# Substitutions in a nanobody designed against 6-phosphogluconate dehydrogenase

The target is the NAD(+)-dependent, decarboxylating 6-phosphogluconate dehydrogenase (gndA) of *Haloferax volcanii*.

Target sequence: MQLGVIGLGRMGRIVVDRVLDAGHEVVAFDLSAEAVAAAADAGAEPADSVADLVDRLGDDKRIWLMVPAGDAVDATLDDLDPHLDGDDVVVDGGNSHFEESVRRAEACSAAYLDCGTSGGPAGAELGFSLMVGGPQWAYDELTPVFDAVATGPDGHGHMGDSGSGHYVKMVHNGVEYALMQAYGEGFELLAEGRYDLDLESVAKTWNNGAVIRSWLLELCEEAFREEGSDLGDVDDHVAGGSTGTWTVQEALEQEVPVPLIYQSLAERFGSRADDRFSRRLANRLRYGFGRHEVARKDD

Starting nanobody, numbered sequentially along the chain: QVQLVETGGGLVQPGGSLRLSCTASGFTFSKYAMNWVRQAPGKGLEWLSLISWSGGSTYYADSVKGRFTISRDNAKNTLYLQMNSLQPDDTAVYFCARTTYKENPEQGYSRYSFDYWGQGTQVTVSS

In silico complex, binder last:
Amino acid sequence: MQLGVIGLGRMGRIVVDRVLDAGHEVVAFDLSAEAVAAAADAGAEPADSVADLVDRLGDDKRIWLMVPAGDAVDATLDDLDPHLDGDDVVVDGGNSHFEESVRRAEACSAAYLDCGTSGGPAGAELGFSLMVGGPQWAYDELTPVFDAVATGPDGHGHMGDSGSGHYVKMVHNGVEYALMQAYGEGFELLAEGRYDLDLESVAKTWNNGAVIRSWLLELCEEAFREEGSDLGDVDDHVAGGSTGTWTVQEALEQEVPVPLIYQSLAERFGSRADDRFSRRLANRLRYGFGRHEVARKDD
Amino acid sequence: QVQLVETGGGLVQPGGSLRLSCTASGFTFSKYAMNWVRQAPGKGLEWLSLISWSGGSTYYADSVKGRFTISRDNAKNTLYLQMNSLQPDDTAVYFCARTTYKENPEQGYSRYSFDYWGQGTQVTVSS
Repeated sequence: MQLGVIGLGRMGRIVVDRVLDAGHEVVAFDLSAEAVAAAADAGAEPADSVADLVDRLGDDKRIWLMVPAGDAVDATLDDLDPHLDGDDVVVDGGNSHFEESVRRAEACSAAYLDCGTSGGPAGAELGFSLMVGGPQWAYDELTPVFDAVATGPDGHGHMGDSGSGHYVKMVHNGVEYALMQAYGEGFELLAEGRYDLDLESVAKTWNNGAVIRSWLLELCEEAFREEGSDLGDVDDHVAGGSTGTWTVQEALEQEVPVPLIYQSLAERFGSRADDRFSRRLANRLRYGFGRHEVARKDD
Repeated sequence: QVQLVETGGGLVQPGGSLRLSCTASGFTFSKYAMNWVRQAPGKGLEWLSLISWSGGSTYYADSVKGRFTISRDNAKNTLYLQMNSLQPDDTAVYFCARTTYKENPEQGYSRYSFDYWGQGTQVTVSS
């Protein structure tokens, strides 16, 4: 089939390359002329604008968006919408908040699929896990494309109504935060505990038959192999947190307890602070309550 | 070396019009999306408009939509901003900026940023 792809960053190029490798045709556009030229070298038909991309697609347009979340998605849809009708399909493969995806689905002249994409840059070789929300018929029409982009036929699924794809992806990332924290705490105990352990060997052993095996654990093994069991000079500042924050906000809204996800997010926030007001107050309260000597800054 | 030079600023009465130009040198202008950004006195930077490398796609902030028009002439390596219906709160230094491409570090998704800026041209809207 013929697919338009808008947004040719690393993830968008993976989509292009995998769809081309499956024998489909791609019309590609990006704000970077170099990104367009690289996609063309790989076999895509280059377009010089959104309007040009649409003109090169036939009737019943199928368009995959891999643009930054936020205003870029809305701007791209505004460009597309005069050329779209109800027989066309737009896939948002970005990492938008699910409520924005619902709004866009309601406003879009085409059928709108929100596609949560998991696997990162490794998706080039392995394919992605795709969590798709929106109209069933549009999902079914795009199955040949999802087969190409996903790990395999089981690597994609229709989650439910509009927004459900980005919603499930959001929750997946919340779970990921909790798992990363749990592995981190376990290995820290092993590293600082009573035995002198080779943590690469521990991670390898766990990942070959233990019930906690995972891709994340494979990455732990790689990290210890490359950095050593002490993690070398790897910093303890943990960035990010947007999708984990969204997960906790949604859990509060729905009154569903997610204490492990919540605690893992708090640990990320704590990793970014050196001088905690709460600890300074607690330290001062020891003097006020028990007359302990208080450590003072700069003295 | 990359240079962006804005011209066409000046004093204009409310309701008036100005056309800004940005001349580019030191790089292949026709390969880059370009932006207009402004900074009002004592304020932060405000993004106004973007145009794709070919000129075929244009985007506007809500604050200027319908009043400002971005365009480019790739043969002359020049970016333009036509500003109509100017108001006193449009008073600012106006910059052109070149779009650059950066990976989103968390998910590998693209994001756009600005790597080179002009020196700016002053626009003053005063009755």

The structures and binding outcomes here are all predictions, with no experimental measurements behind them.

## 1. Gln107→Thr/Ser110→Glu/Arg111→Thr

Is Gln107→Thr/Ser110→Glu/Arg111→Thr bad news for binding? No, good news: predicted binding rises over the starting design, and this variant becomes the incumbent.

In the binder's CDR3 loop, Ser110 only grazes the target, whereas Glu110 lies against target Gly9 and Arg10 and hydrogen-bonds to the Arg10 backbone. Thr107 gives up glutamine's faint contacts, and Thr111 loses most of arginine's contact with target Pro68. Glutamate's longer reach may explain the gain, but the three effects cannot be separated.

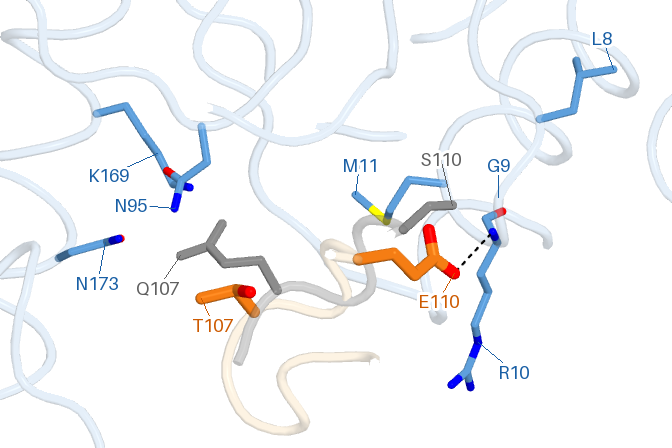
Ser110→Glu and Gln107→Thr, with old side chains in gray, new ones in orange, and target residues including Gly9, Arg10 and Asn95 in blue. Only one of the repeated predictions is pictured each time, with dashes for its possible hydrogen bonds; the text follows the consensus of the predictions, so the two can differ.

## 2. Leu50→Arg/Tyr101→Trp/Glu110→Ser

Does Leu50→Arg/Tyr101→Trp/Glu110→Ser affect how the nanobody binds? It seems to: predicted binding probably weakens, so the incumbent stays.

In CDR2, Arg50 meets target Leu31 as leucine does. In CDR3, Trp101 loses tyrosine's hydrogen bond to target Asp30, and Ser110 lets go of target Gly9 and Arg10. Binder Tyr109 also loses contact with target Met66. Any of these losses could contribute.

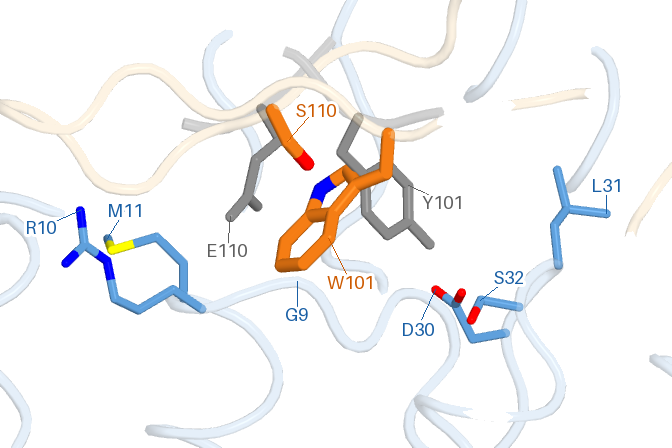
Glu110→Ser and Tyr101→Trp, with target residues including Gly9, Arg10 and Asp30.

## 3. Leu50→Arg/Glu110→Thr/Ser113→Thr

Does Leu50→Arg/Glu110→Thr/Ser113→Thr improve recognition of the target? No, modelled recognition is essentially unaffected, and the incumbent remains.

Binder Arg50 again rests against target Leu31. Thr110 gives up glutamate's contacts and only brushes target Pro68, while CDR3 position 113 has no lasting contact either way. A salt bridge appears between binder Lys65 and target Asp78, perhaps offsetting the losses.

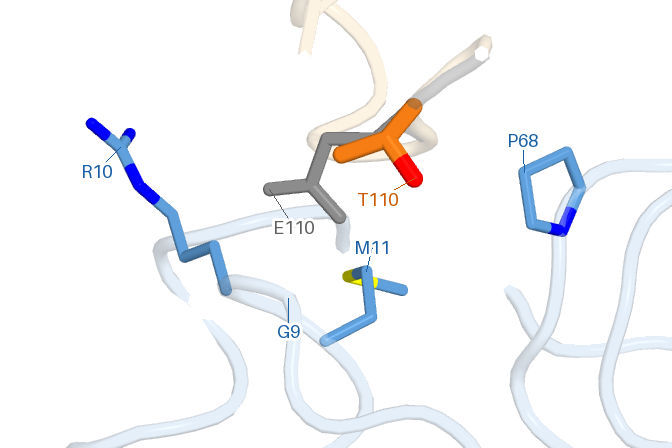
Glu110→Thr beside target Gly9, Arg10, Met11 and Pro68.

## 4. Glu110→Val

Does Glu110→Val leave the target bound more firmly than the incumbent does? Yes, far more firmly in the prediction, making this the new incumbent.

Valine trades glutamate's contacts with target Gly9 and Arg10, hydrogen bond included, for a seat against target Pro68. Binder Tyr101 also settles against target Asp30. This lone substitution owns the gain, plausibly because a compact hydrocarbon suits the proline ring and avoids the cost of partly burying a charge.

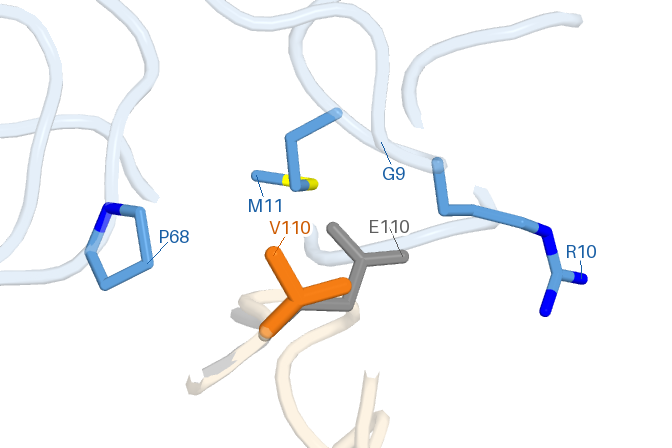
Glu110→Val beside target Gly9, Arg10, Met11 and Pro68.

## 5. Tyr59→Trp/Ser113→Thr/Tyr116→Val

Where does Tyr59→Trp/Ser113→Thr/Tyr116→Val belong: stronger binder, weaker binder or no change? No appreciable change is predicted, so the incumbent stands.

In CDR2, Trp59 keeps tyrosine's contacts with target Ala75 and Asp79, reaches target Leu31 and adds a hydrogen bond to the Ala75 backbone. Binder Tyr101 gains contact with target Gly9 but loses its hydrogen bond to Asp30. Binder Leu50 and Ser57 also lose their links to target Leu31 and Asp79, respectively, so gains and losses may cancel. CDR3 positions 113 and 116 remain unengaged.

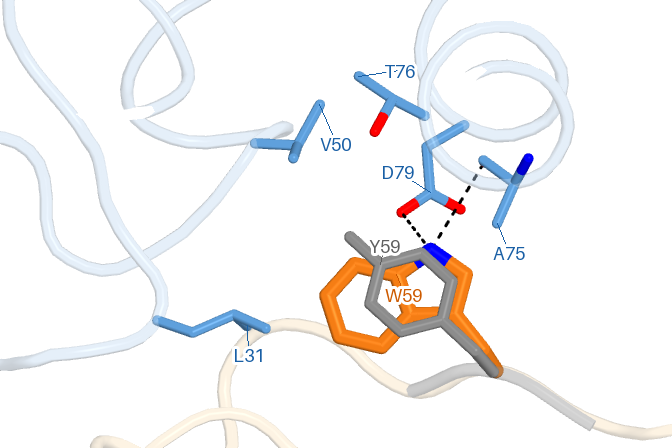
Tyr59→Trp with target residues including Leu31, Ala75 and Asp79.

## 6. Val110→Ile

What does Val110→Ile do to the interaction? Nothing notable: the computed interaction holds, and valine is retained.

Isoleucine preserves the contact with target Pro68 and extends to Gly9, while binder Tyr101 gains a hydrogen bond to the backbone of target Ser32. Either branched, nonpolar side chain appears to fit, and the extra contacts bring no evident benefit.

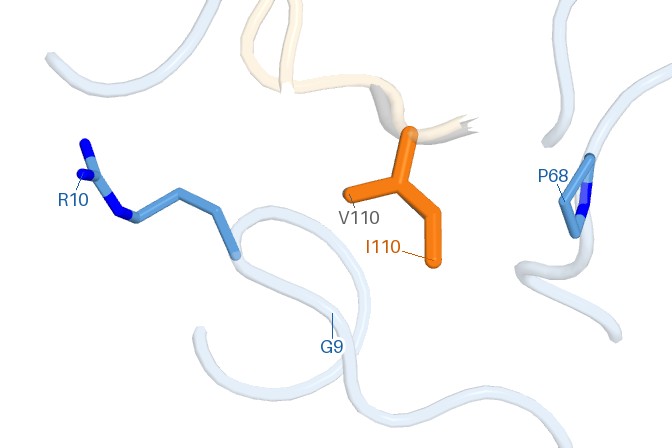
Val110→Ile beside target Gly9, Arg10 and Pro68.

## 7. Val110→Met/Ser113→Thr/Tyr116→Val

Is Val110→Met/Ser113→Thr/Tyr116→Val bad news for binding? Yes, predicted binding suffers, and the incumbent stays.

Met110 lies against target Gly9 instead of Pro68. The other two substitutions make no lasting contact and also appear in the neutral variant 5. Suspicion therefore falls on methionine, whose long, flexible chain may fit beside the proline less well.

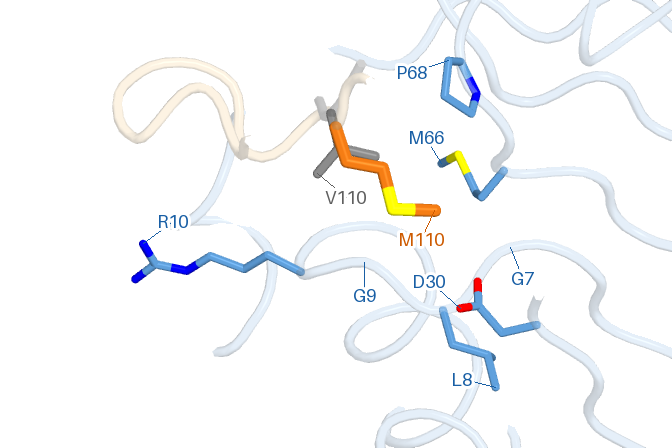
Val110→Met with target residues including Gly9, Met66 and Pro68.

## 8. Glu106→Phe/Val110→Ser/Tyr116→Ser

Does Glu106→Phe/Val110→Ser/Tyr116→Ser affect binding? It seems to: modelled binding weakens, and the variant is set aside.

CDR3 position 106 only skims target Gly120 and Pro121 with either side chain, and binder position 116 remains unengaged. Small, polar Ser110 hardly reaches target Pro68. Losing valine's packing is the likeliest cause, although it is not isolated here.

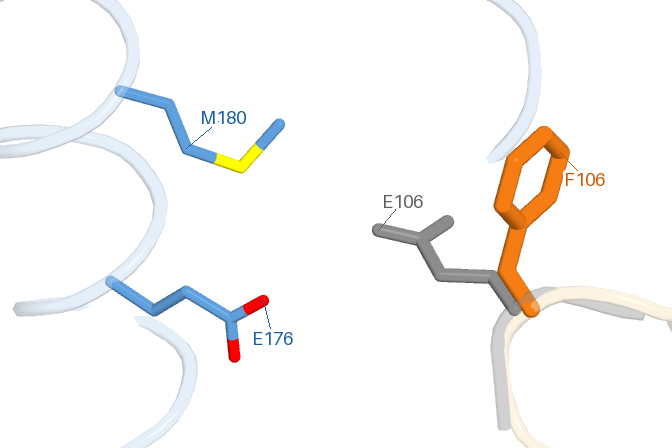
Glu106→Phe with target Glu176 and Met180.

## 9. Thr99→Leu/Tyr116→Val

Does Thr99→Leu/Tyr116→Val improve recognition of the target? Yes, predicted recognition improves slightly, and both substitutions enter the incumbent.

In CDR3, Thr99 has no stable partner on the target, whereas Leu99 reaches target Leu31. Binder position 116 has none before or after. Hydrophobic contact between the two leucines is a reasonable explanation, though neither substitution is tested alone.

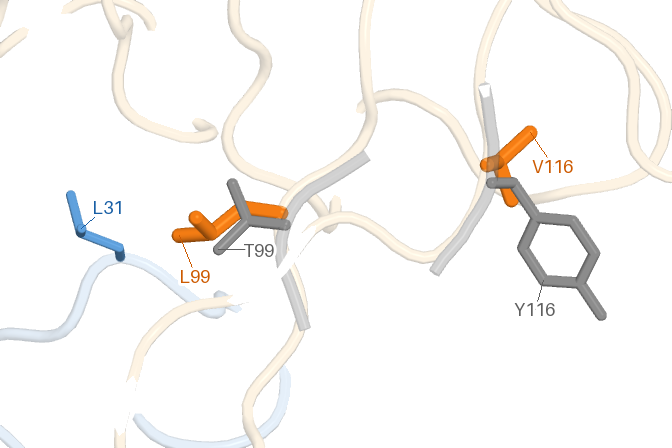
Thr99→Leu and Tyr116→Val with target Leu31.

## 10. Lys31→Tyr/Leu99→Thr/Ser113→Thr

Does Lys31→Tyr/Leu99→Thr/Ser113→Thr hold the target more firmly than the incumbent does? No, less firmly in the model, so nothing is carried forward.

In CDR1, Tyr31 keeps lysine's packing and backbone-to-backbone hydrogen bond with target Ala33, and adds contact with target Glu34. The binder's own Ala33 gains a backbone hydrogen bond to target Leu31. However, Thr99 loses leucine's contact with that residue, and binder Tyr101 no longer rests against target Asp30 and Ser32. The lost packing may outweigh the additions.

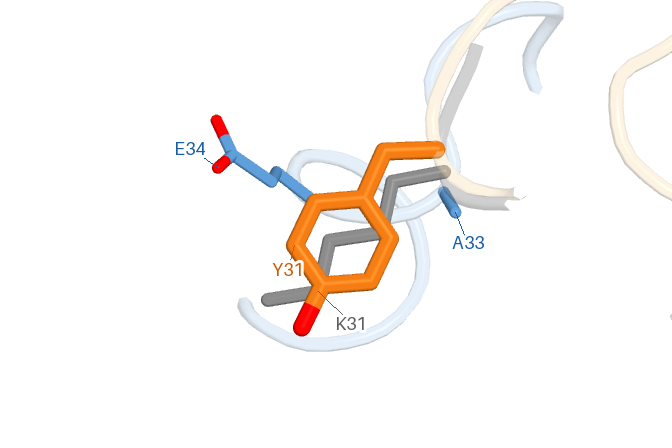
Lys31→Tyr beside target Ala33 and Glu34.

## 11. Lys102→Thr/Thr111→Lys/Ser113→Thr

Does Lys102→Thr/Thr111→Lys/Ser113→Thr give a stronger binder, a weaker binder or no change? Essentially no change is computed, and the incumbent remains.

CDR3 positions 102 and 113 form no persistent contacts, and Lys111, like threonine, merely brushes target Pro68. These side chains seem peripheral. Binder Tyr101 loses its packing with target Ser32 at no apparent cost.

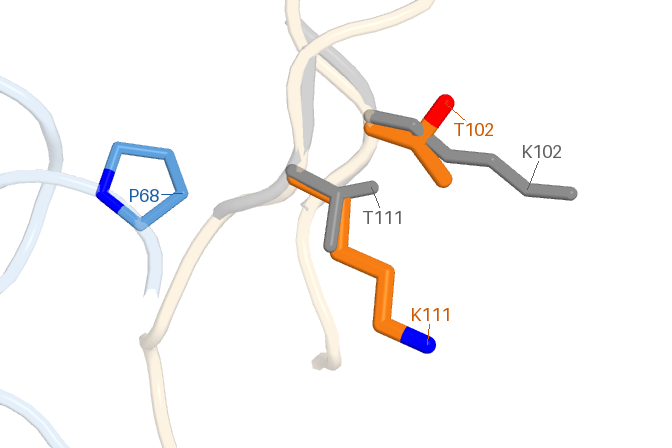
Thr111→Lys and Lys102→Thr with target Pro68.

## 12. Ala33→Ser

What does the binder substitution Ala33→Ser do to the interaction? Little: the predicted interaction holds, and alanine stays.

This CDR1 alanine only grazes target Leu31, while serine sits against it and hydrogen-bonds to its backbone. Binder Trp53 gains contact with target Phe29 and Val36, but binder Val110 loses its packing with target Pro68. These changes may balance out.

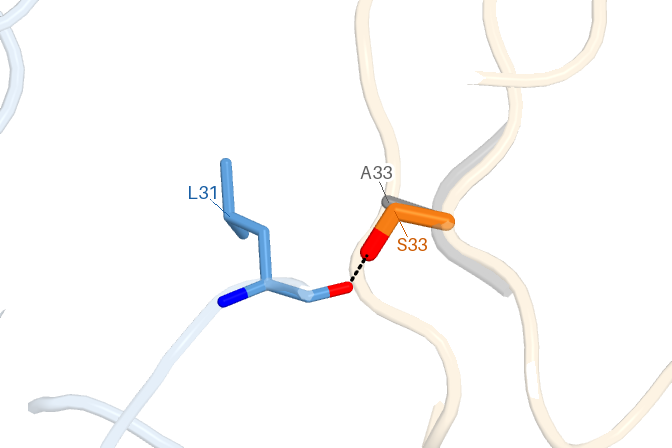
Binder Ala33→Ser beside target Leu31.

## 13. Ser57→Thr/Ser113→Thr

Is Ser57→Thr/Ser113→Thr bad news for binding? No, the news is neutral: predicted binding is about the same, and the incumbent stands.

In CDR2, Thr57 keeps serine's hydrogen bond to the backbone of target Val50 but loses the one to target Asp79, suggesting that the latter is dispensable. Binder position 113 again has no steady partner.

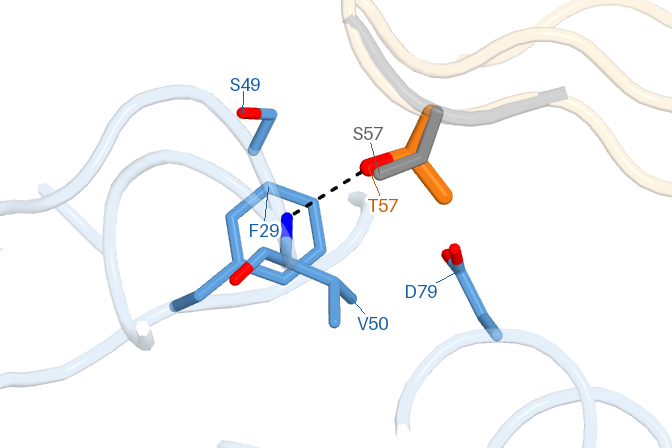
Ser57→Thr with target Phe29, Ser49, Val50 and Asp79.

## 14. Leu99→Thr/Asn104→Asp/Pro105→Glu

Does Leu99→Thr/Asn104→Asp/Pro105→Glu affect binding? It seems to: computed binding weakens, so the incumbent is kept.

Thr99 again forfeits the contact with target Leu31. Further along CDR3, position 104 stays unengaged, while Glu105 skims target Pro121, as proline does, and also Arg10. Binder Glu106 now approaches the like-charged target Glu176, and binder Tyr112 loses contact with target Ala72. Lost packing, charge repulsion and removal of a loop-stiffening proline could each contribute.

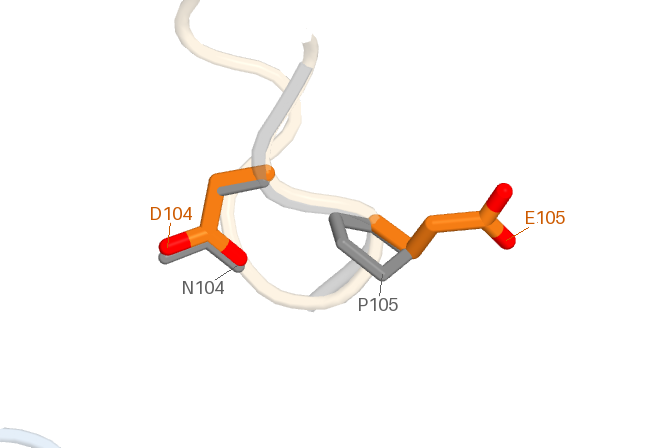
Pro105→Glu and Asn104→Asp, with no target residue near enough to be drawn.

## The resulting design

The best design overall is variant 9, predicted to bind far better than the start. It carries Thr99→Leu/Gln107→Thr/Ser110→Val/Arg111→Thr/Tyr116→Val.

Its sequence: QVQLVETGGGLVQPGGSLRLSCTASGFTFSKYAMNWVRQAPGKGLEWLSLISWSGGSTYYADSVKGRFTISRDNAKNTLYLQMNSLQPDDTAVYFCARLTYKENPETGYVTYSFDVWGQGTQVTVSS

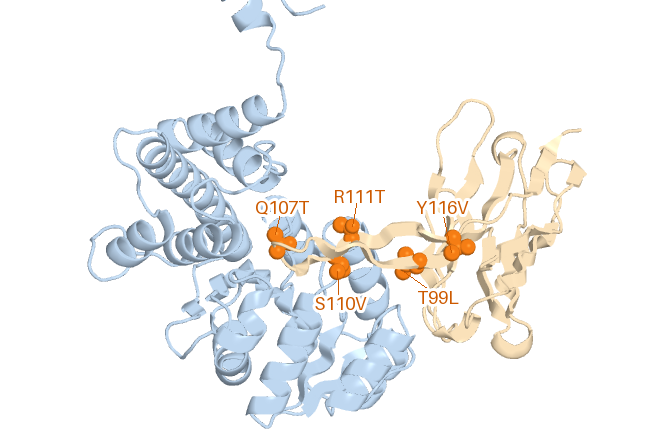
The final complex, with the target pale blue, the binder pale orange and side chains that differ from the start as orange spheres.

## What this target wants from a binder

The predictions most clearly favor a branched, nonpolar side chain, valine or isoleucine, at binder position 110 beside target Pro68. More tentatively, they favor leucine at 99, which joins binder Leu50, Trp53 and Tyr112 around target Leu31.

Aromatic and polar groups carry much of the remaining modelled interface. Binder Tyr101 hydrogen-bonds to target Asp30, position 59 accepts tyrosine or tryptophan against target Ala75 and Asp79, and position 57 accepts serine or threonine at the backbone of target Val50. Binder residue 31 uses its backbone to bond to target Ala33. Binder Ser54 bonds to the backbone of target Asp48, Glu103 forms a salt bridge with target Arg10, and Tyr109 lies among target Met11, Met66, Gly94 and Asn95. These last three, like Trp53 and Tyr112, are never varied, so their alternatives are unknown.

The predictions argue against glutamate at binder position 110. With less certainty, because the substitutions come in groups, they also discourage serine, threonine or methionine there, threonine at 99 and tryptophan at 101. An added hydrogen bond does not by itself raise predicted affinity, so weigh each new contact against what is lost elsewhere.